Reshaping a nanobody against a Chloroflexota monooxygenase

The target, an antibiotic biosynthesis monooxygenase from Chloroflexota: MSETGQFTVYATFLAQEGKYEQMKALCRESLALTKAAPGVQQALCLEPPKPEKPFVFISIWQAKSDFEAFLKTPAMQEFHGKTAVQKMFDTAMQEATADFYTVMDAWTPTL

The starting nanobody: DVQLQASGGGSVQAGGSLRLSCVASQNIENFVFMGWYRQVPGSQRERVALIDWVITTYAGSVEGRFTISRDNAKNSIYLQMNNLKPEDSAVYYCRALMRGNYWGQGTQVTVSS

Here is the predicted structure of the unmutated complex.
């Protein structure tokens, strides 16, 4: 559940031509790791509307320190150490950006 | 439009140490991916070390000897190179990946036997 003041990561990843499915698979694997992380409140992996647009990965955290701790976990170190992930970042991406936000306002329907 | 300047190369005897620096022309806090690569004449550039905020990975040939680090306040990354070997001789380049691939100009490292 997202709340006002929570730390948000907005990341974009644009693969080289011919690498769309590899990027999609990496985004799904990253989400699987993120959803188990202490302090994560919500995460989205968005498929682009057209192949030339980037994938978007949004994660909302209780605190920035929770995100920083997640980056240091053995699971994240293992993920980044995979040959396929290293090759993707080395030669198969046009864009990899991150921007940091604070949740200004949020609403969640009550069931 | 991101400019990267690499420095700190030089000549050193085998077993010695060097520290490379790479300064970016803008704030690097949001840079997802930065790293060091090296190239000998006649070969392709090869990855040496990568850093993603605090996550580091190394080429097997340098693991345990080299350390990459990041200082966002100085818009810089560093490569501490210890126990240098003649096969570490190369031109070293820094790289940033964000809205494009940006490369610094190289800095020469020469390790004598």
């Amino acid at each position: 559940m997202s709340e006002t003041g929570q730390f948000t990561v907005y990341a974009t990843f644009l693969a080289q031509e011919g690498k769309y499915e590899q990027m999609k698979a990496l985004c799904r694997e990253s989400l699987a790791l993120t959803k188990a992380a202490p302090g994560v409140q919500q995460a989205l992996c968005l498929e682009p509307p057209k192949p030339e647009k980037p994938f978007v990965f949004i994660s909302i955290w209780q605190a920035k320190s929770d995100f920083e701790a997640f980056l240091k976990t053995p699971a994240m170190q293992e993920f980044h150490g995979k040959t396929a992930v290293q090759k993707m970042f080395d030669t198969a991406m046009q864009e990899a950006t991150a921007d940091f936000y604070t949740v200004m306002d949020a609403w969640t329907p009550t069931l | 439009d991101v400019q990267l300047q690499a420095s700190g190369g030089g000549s050193v005897q085998a077993g010695g140490s060097l520290r490379l620096s790479c300064v970016a022309s803008q704030n690097i806090e949001n840079f997802v991916f930065m790293g060091w690569y090296r190239q000998v004449p006649g070969s392709q550039r090869e990855r040496v070390a990568l850093i993603d905020w605090v996550i580091t990975t190394y080429a097997g040939s340098v693991e345990g000897r080299f350390t990459i680090s990041r200082d966002n306040a100085k818009n810089s990354i560093y490569l501490q190179m210890n126990n240098l070997k003649p096969e570490d001789s190369a031109v070293y380049y820094c790289r940033a990946l964000m809205r494009g691939n940006y490369w610094g100009q190289g800095t020469q490292v020469t390790v004598s036997s």

The site combines a target strand, running from Gln94 to Phe100, with helices bearing Phe67, Leu71, Gln77, His80, Gln86, Phe89 and Asp90. All structures, and all verdicts on whether binding rises, falls or holds, are computed rather than measured.

Numbering is sequential along each chain, with no antibody scheme. Mutated residues always belong to the nanobody, and the residues they contact to the target. Each mutant is built on and compared with the best design so far.

Q: Val32 in CDR1 lies against the target's Ala96, Thr97 and Ala98. What does Val32→Phe do?

A: Predicted affinity is about the same, and Val stays. The ring reaches Phe13 and Phe89 but leaves Thr97 and Ala98, apparently an even trade.

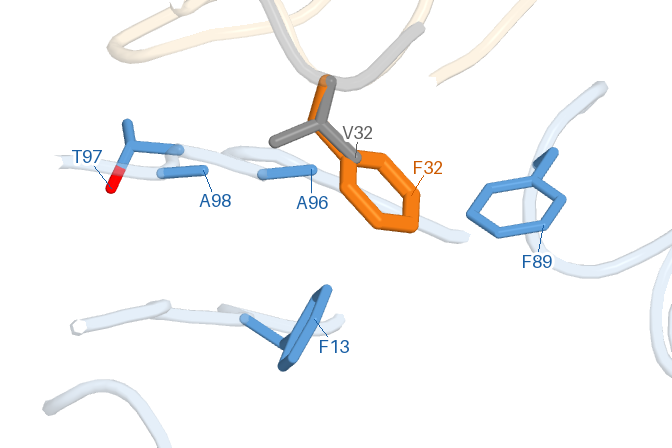
Val32→Phe near target Phe13, Phe89 and Ala96 to Ala98, with the old side chain gray, the new one orange and target residues blue. These views use one predicted model apiece and draw its polar contacts as dashes; the text counts only contacts that most of the models share.

Q: Phe33 touches Phe89, and Thr57 in CDR2 grazes Gln86. In CDR3, Arg95 hydrogen-bonds to the backbone of Phe89 and Asp90, while Leu97 contacts Met93, Glu95 and Ala96. What follows from Phe33→Ser, Thr57→Lys, Arg95→Tyr and Leu97→Arg?

A: This mutant is expected to be a much weaker binder and is dropped. No reliable bound arrangement emerges. Losing two hydrophobic contacts along with the arginine's bonds may be too much at once.

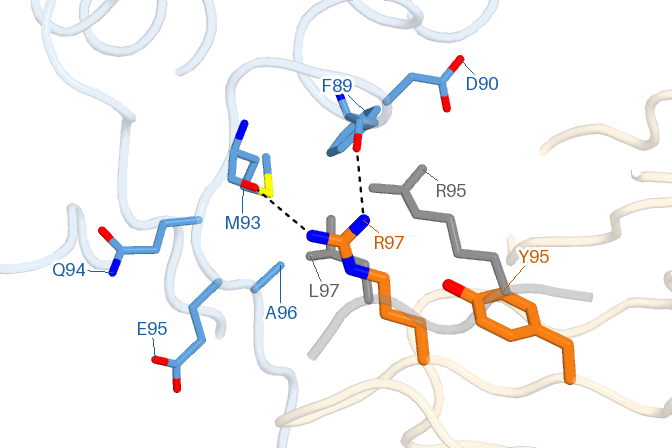
Leu97→Arg and Arg95→Tyr with target Phe89, Asp90 and Met93 to Ala96.

Q: Arg99 in CDR3 rests on Glu95 and Thr97. How does Arg99→Gly fare?

A: It is predicted to bind more weakly, so Arg remains. Gly takes over the backbone bond to Ala96 from the binder's Met98, suggesting that the loop slips once the side chain is gone.

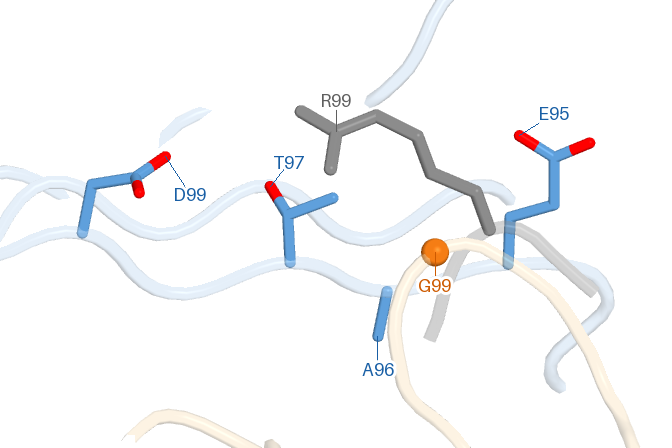
Arg99→Gly beside target Glu95, Ala96, Thr97 and Asp99.

Q: Ile55 in CDR2 touches Leu71, Gln77 and His80, and Leu97 sits on Met93, Glu95 and Ala96. What about Ile55→Met with Leu97→Tyr?

A: The pair is expected to reduce affinity and is discarded. Met shifts to His80 and Gly81, while Tyr bonds to the strand's backbone but leaves Met93. Either lost hydrophobic contact could be responsible.

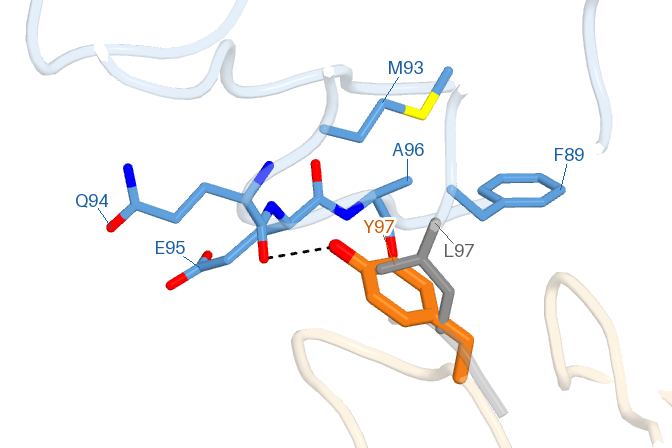
Leu97→Tyr with target Phe89 and Met93 to Ala96.

Q: With Ile55 still against Leu71, Gln77 and His80, what does Ile55→Val do alone?

A: Predicted affinity is higher, and Val55 is carried forward. It keeps Gln77 and His80, while the binder's Val54 gains Met76 and Val32 gains Phe89. A shorter side chain may let the loops settle differently against the helices.

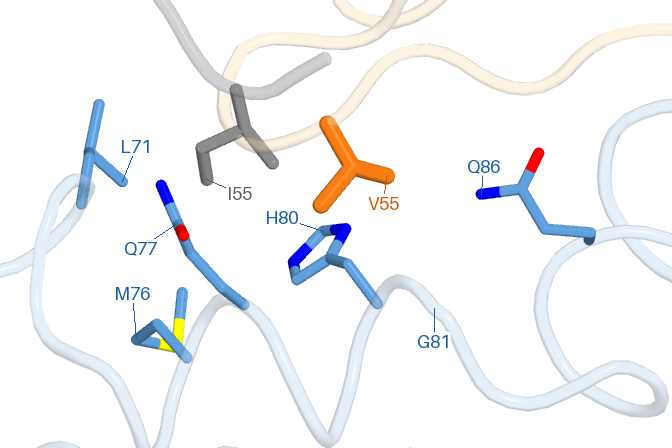
Ile55→Val among target Leu71, Met76, Gln77, His80, Gly81 and Gln86.

Q: Met98 in CDR3 makes a backbone-to-backbone hydrogen bond with Ala96. Does Met98→Arg matter?

A: The mutant is predicted to bind more tightly and becomes the best design so far. Arg makes the same bond and nothing new, so the contacts do not explain the gain.

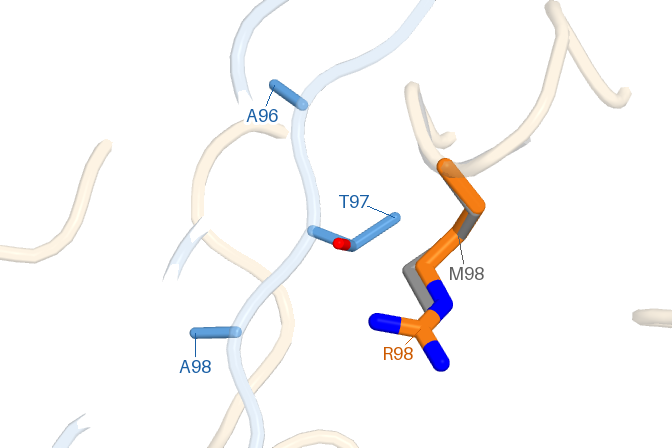
Met98→Arg alongside target Ala96, Thr97 and Ala98.

Q: Leu97 lies against Met93, Glu95 and Ala96. What is the effect of Leu97→Pro?

A: It is predicted to diminish binding sharply, and Leu is retained. Pro touches Phe89 and Ala96 and bonds to the latter's backbone, but loses Met93 and Glu95. Its short, rigid ring probably cannot cover the same surface.

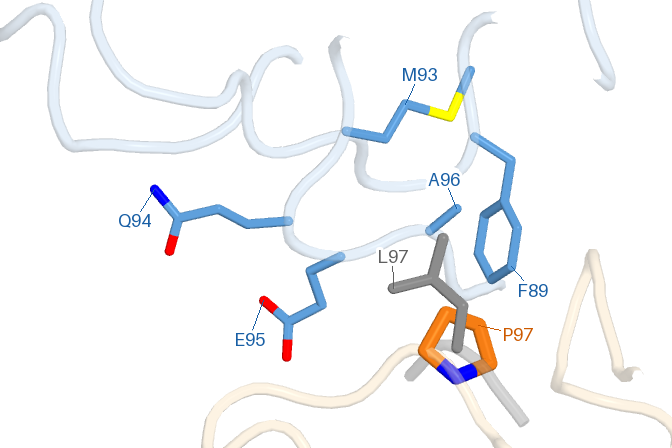
Leu97→Pro with target Phe89 and Met93 to Ala96.

Q: Phe33 contacts Phe89, and Asp52 in CDR2 hydrogen-bonds to His80 and Gln86. What happens with Phe33→Val and Asp52→Val?

A: Together they are expected to enhance affinity, and both are kept. Val33 still touches Phe89, Val52 meets His80 and Phe89, and the binder's Leu50 joins them on Phe89. A nonpolar cluster may suit this ring better than having a carboxylate nearby, though neither mutation is tested alone.

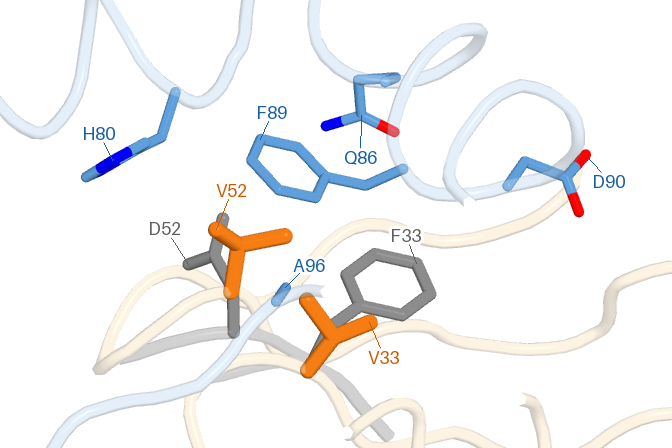
Asp52→Val and Phe33→Val near target His80, Gln86, Phe89, Asp90 and Ala96.

Q: Trp53 in CDR2 nestles among Phe67, Leu71, Ala98 and Phe100. How does Trp53→Tyr compare?

A: Predicted affinity is lower, so Trp stays. Tyr keeps three of these partners but loses Phe100, and its hydroxyl may be ill suited to such a hydrophobic pocket.

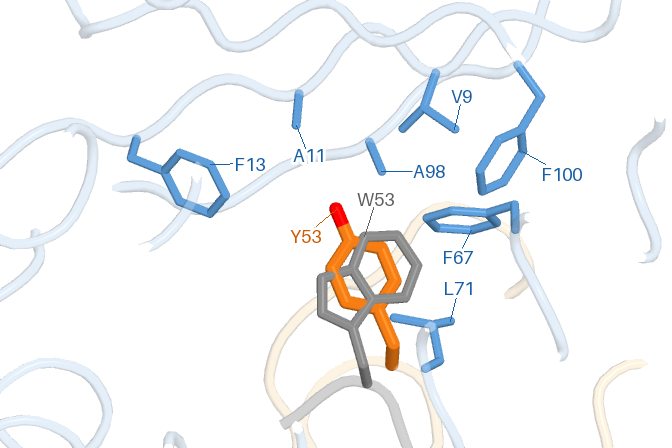
Trp53→Tyr with target Phe67, Leu71, Ala98 and Phe100.

Q: Thr57 now touches and hydrogen-bonds to Gln86. What does Thr57→Asn change?

A: Binding is predicted to hold about steady, and Thr remains. Asn keeps the contact without the hydrogen bond, which suggests that the bond contributes little.

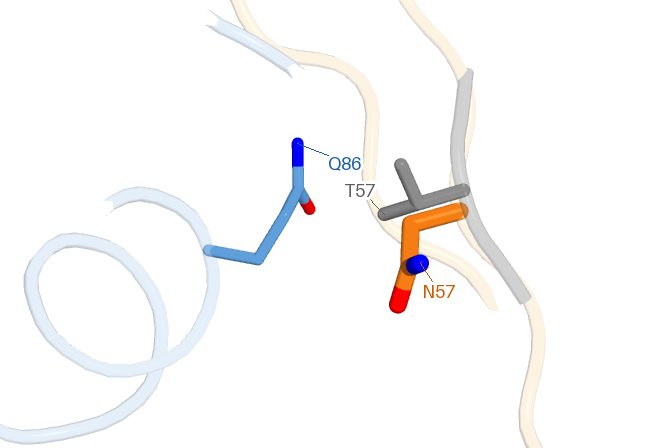
Thr57→Asn beside target Gln86.

Q: Asn30 in CDR1 hydrogen-bonds to Asp99 and the Ala98 backbone and touches Phe100, while Arg95 bonds to the Phe89 backbone. What comes of Asn30→Tyr with Arg95→Lys?

A: The result is expected to be a weaker binder and is set aside. Tyr keeps Phe100 and a backbone link to Ala98 but loses Asp99, and Lys bonds to the Asp90 backbone instead. Either altered polar contact could account for the decline.

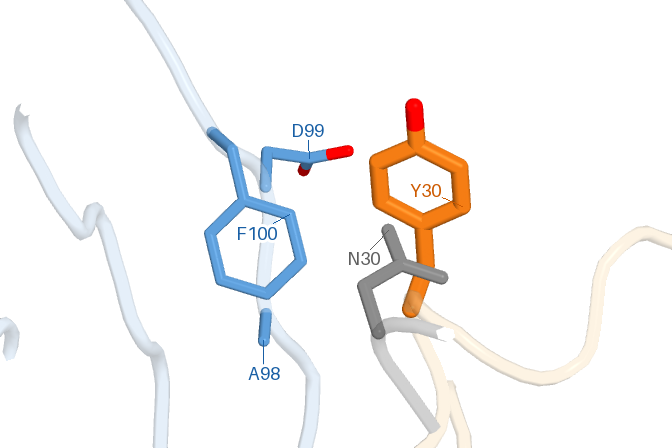
Asn30→Tyr with target Ala98, Asp99 and Phe100.

Q: Val55 leans on Gln77 and His80. Where does Val55→Gly lead?

A: Predicted affinity is essentially unchanged, and Val stays. Gly makes a backbone hydrogen bond to Gln86, and the binder's Val54 regains Met76. These adjustments may offset the missing side chain.

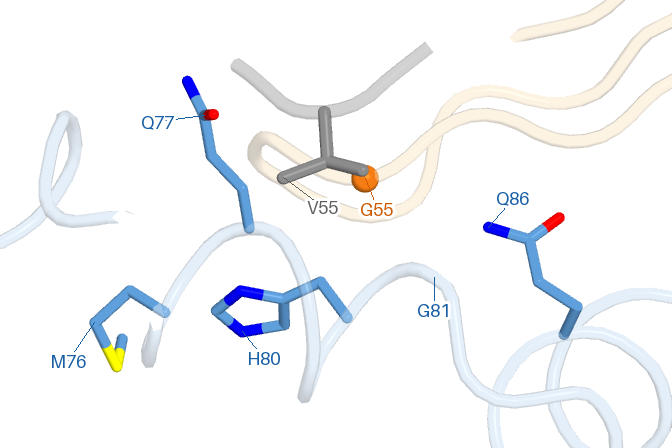
Val55→Gly among target Met76, Gln77, His80, Gly81 and Gln86.

Q: Thr57 bonds to Gln86, and Arg95 to the Phe89 backbone. What if Thr57→Asn is paired with Arg95→Gln?

A: The mutant is predicted to bind far more weakly and is dropped. Asn only skims the target, Gln finds no lasting partner, and the binder's Tyr37 loses its bond to Asp90. Since Thr57→Asn alone is neutral, the likely cause is removing Arg95, whose length and charge suit the area around Asp90.

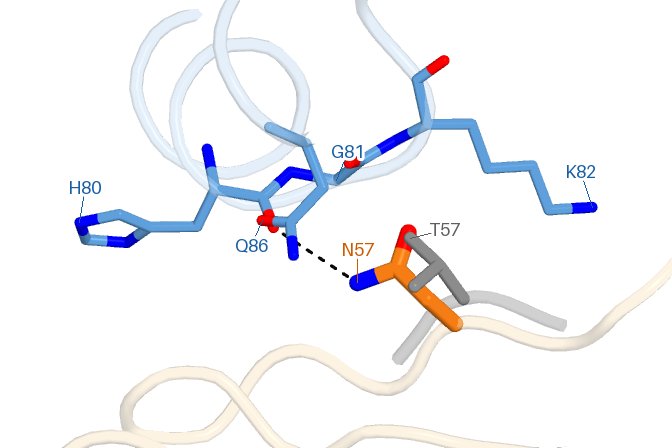
Thr57→Asn near target His80, Gly81, Lys82 and Gln86.

Q: Val33 and Val52 share Phe89, Val52 also touches His80, Trp53 occupies the Phe67 pocket, and Arg98 pairs with Ala96. What do Val33→Phe, Val52→Ala, Trp53→Phe and Arg98→His do?

A: They are expected to reduce affinity greatly, and none is kept. Phe33 adds Met93 and Ala96, Phe53 retains the pocket contacts, and His98 adds Thr97. However, Ala52 loses Phe89 and only brushes His80, and the binder's Glu29 loses its salt bridge to Lys64. Disturbing the Phe89 cluster is one possible cause.

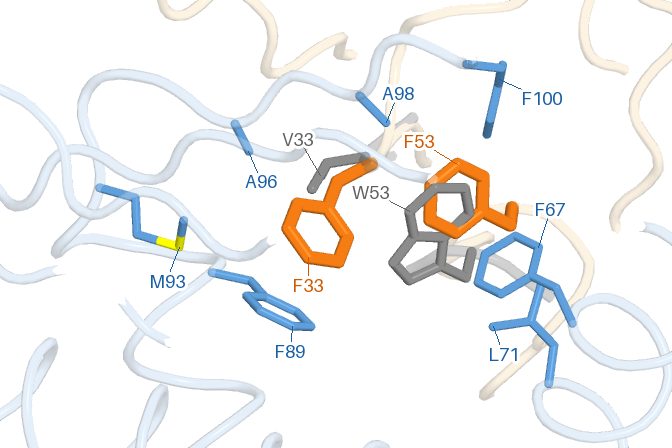
Trp53→Phe and Val33→Phe with target Phe67, Leu71, Phe89, Met93, Ala96, Ala98 and Phe100.

Q: Val32 touches Ala96 and Thr97, Val54 touches Leu71 and Lys72, Thr57 bonds to Gln86, and Arg98 pairs with Ala96. How do Val32→Ile, Val54→Ser, Thr57→Ser and Arg98→Pro fare?

A: Predicted affinity is much lower, and the set is discarded. Ile adds Phe13 and Ala98, and Pro keeps the Ala96 bond, but both serines hardly reach the target. Thinner helix contacts or a stiffened CDR3 could be to blame.

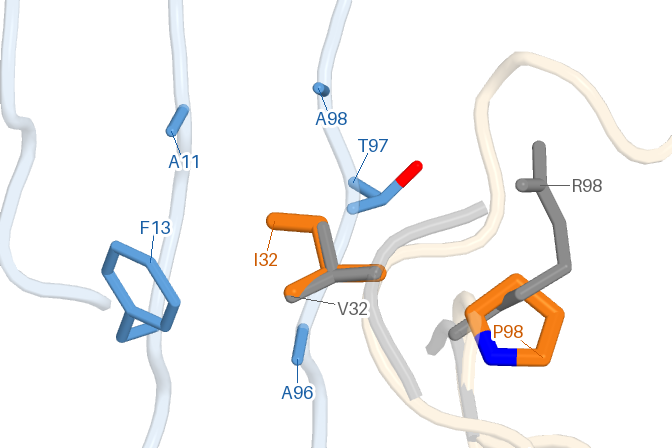
Val32→Ile and Arg98→Pro with target Ala11, Phe13 and Ala96 to Ala98.

Q: Phe31 and Thr56 have no stable partners, Trp53 sits in the Phe67 pocket, and Val54 meets Leu71 and Lys72. What about Phe31→Ile, Trp53→Phe, Val54→Thr and Thr56→Pro?

A: This combination is predicted to boost binding, and all four are carried forward. Ile31 makes no lasting contact, Phe53 keeps the whole pocket, Thr54 grazes Leu71, and Pro56 gains a backbone hydrogen bond to Gln77. Proline may steady CDR2, but no single mutation can be credited.

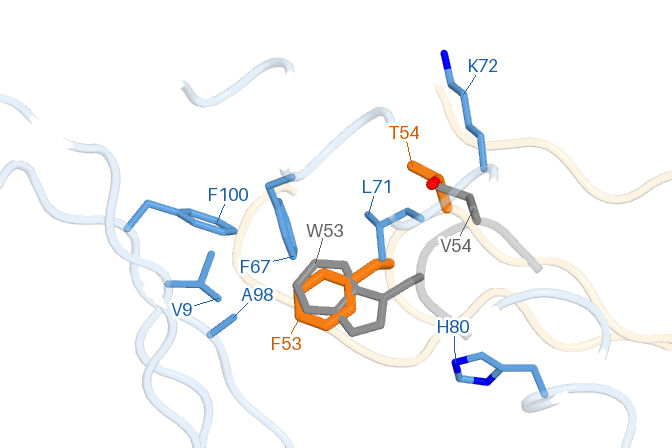
Trp53→Phe and Val54→Thr near target Phe67, Leu71, Lys72, His80, Ala98 and Phe100.

Q: Phe53 holds the pocket, Val55 touches Leu71, Gln77 and His80, Thr57 touches His80 and Gln86, and Arg98 pairs with Ala96. What follows from Phe53→Val, Val55→Thr, Thr57→Lys and Arg98→Phe?

A: The mutant is expected to be a weaker binder and is not kept. Thr55 bonds to Gln77, Lys57 reaches Gly81 and Phe98 adds Thr97, but Val53 loses Phe67, Ala98 and Phe100. The vacated pocket plausibly outweighs the additions.

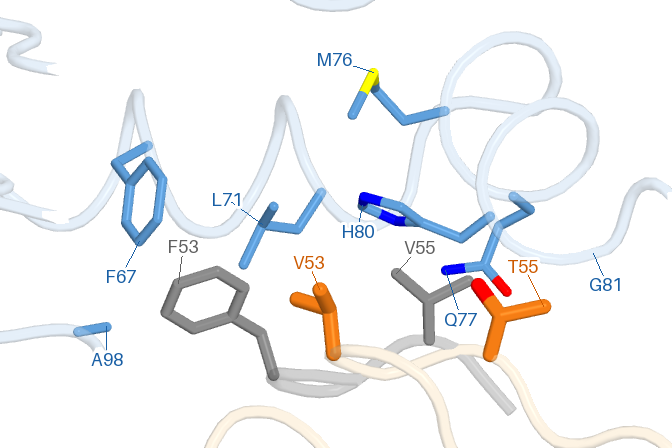
Val55→Thr and Phe53→Val with target Phe67, Leu71, Gln77, His80 and Ala98.

Q: Gly100 in CDR3 pairs its backbone with that of Gln94. What does Gly100→Asn do?

A: It is predicted to diminish binding severely, so Gly stays. Asn makes no persistent contact and the Gln94 bond disappears. The pairing may require a backbone shape that glycine adopts most easily.

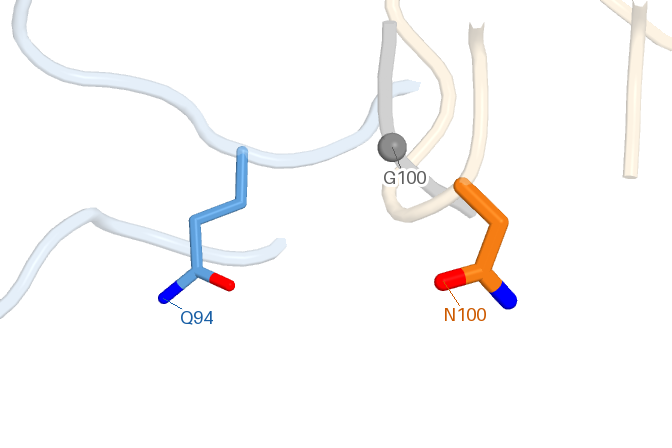
Gly100→Asn beside target Gln94.

Q: Asn30 hydrogen-bonds to Asp99 and the Ala98 backbone. How does Asn30→Lys compare?

A: Predicted affinity is about level, and Asn remains. Lys keeps the backbone pairing with Ala98 and forms a salt bridge with Asp99, which seems merely to replace the hydrogen bonds of the Asn side chain.

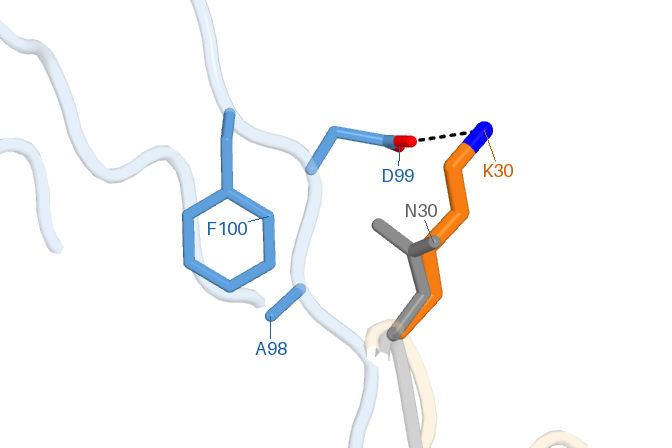
Asn30→Lys with target Ala98, Asp99 and Phe100.

The best design overall carries Phe31→Ile, Phe33→Val, Asp52→Val, Trp53→Phe, Val54→Thr, Ile55→Val, Thr56→Pro and Met98→Arg. It is predicted to bind far more tightly than the starting nanobody, with a confidently modelled interface.

Its sequence: DVQLQASGGGSVQAGGSLRLSCVASQNIENIVVMGWYRQVPGSQRERVALIVFTVPTYAGSVEGRFTISRDNAKNSIYLQMNNLKPEDSAVYYCRALRRGNYWGQGTQVTVSS

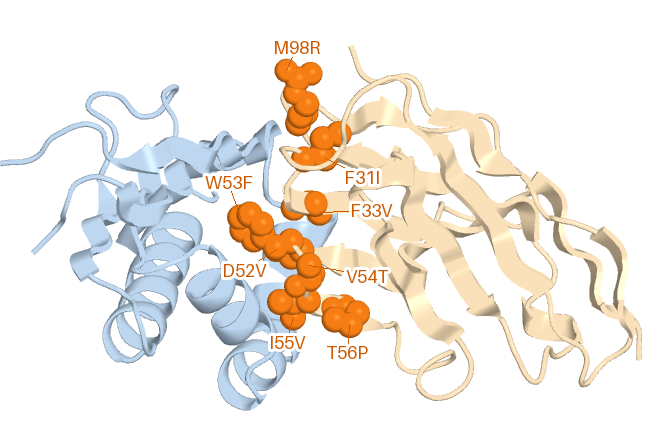
The final complex, with the target pale blue, the binder pale orange and side chains that differ from the start as orange spheres.

The predictions favor a binder that pairs with the target's strand while covering two hydrophobic patches. Binder Asn30, Arg98 and Gly100 supply backbone bonds to target Ala98, Ala96 and Gln94, supported by the side chains of binder Leu97 and Arg99. The target's Phe67 pocket suits Phe or Trp at binder position 53, and target Phe89 suits the aliphatic cluster of binder Val33, Leu50 and Val52. Binder Arg95 and the framework's Tyr37 and Arg47 provide polar partners around target Asp90.

Binder positions 30, 32, 55 and 57 tolerate some substitution. The predictions argue against Tyr at binder position 53, Pro at 97, Gly at 99 and Asn at 100, and every mutant that replaces Arg95 has lower predicted affinity, although always alongside other mutations.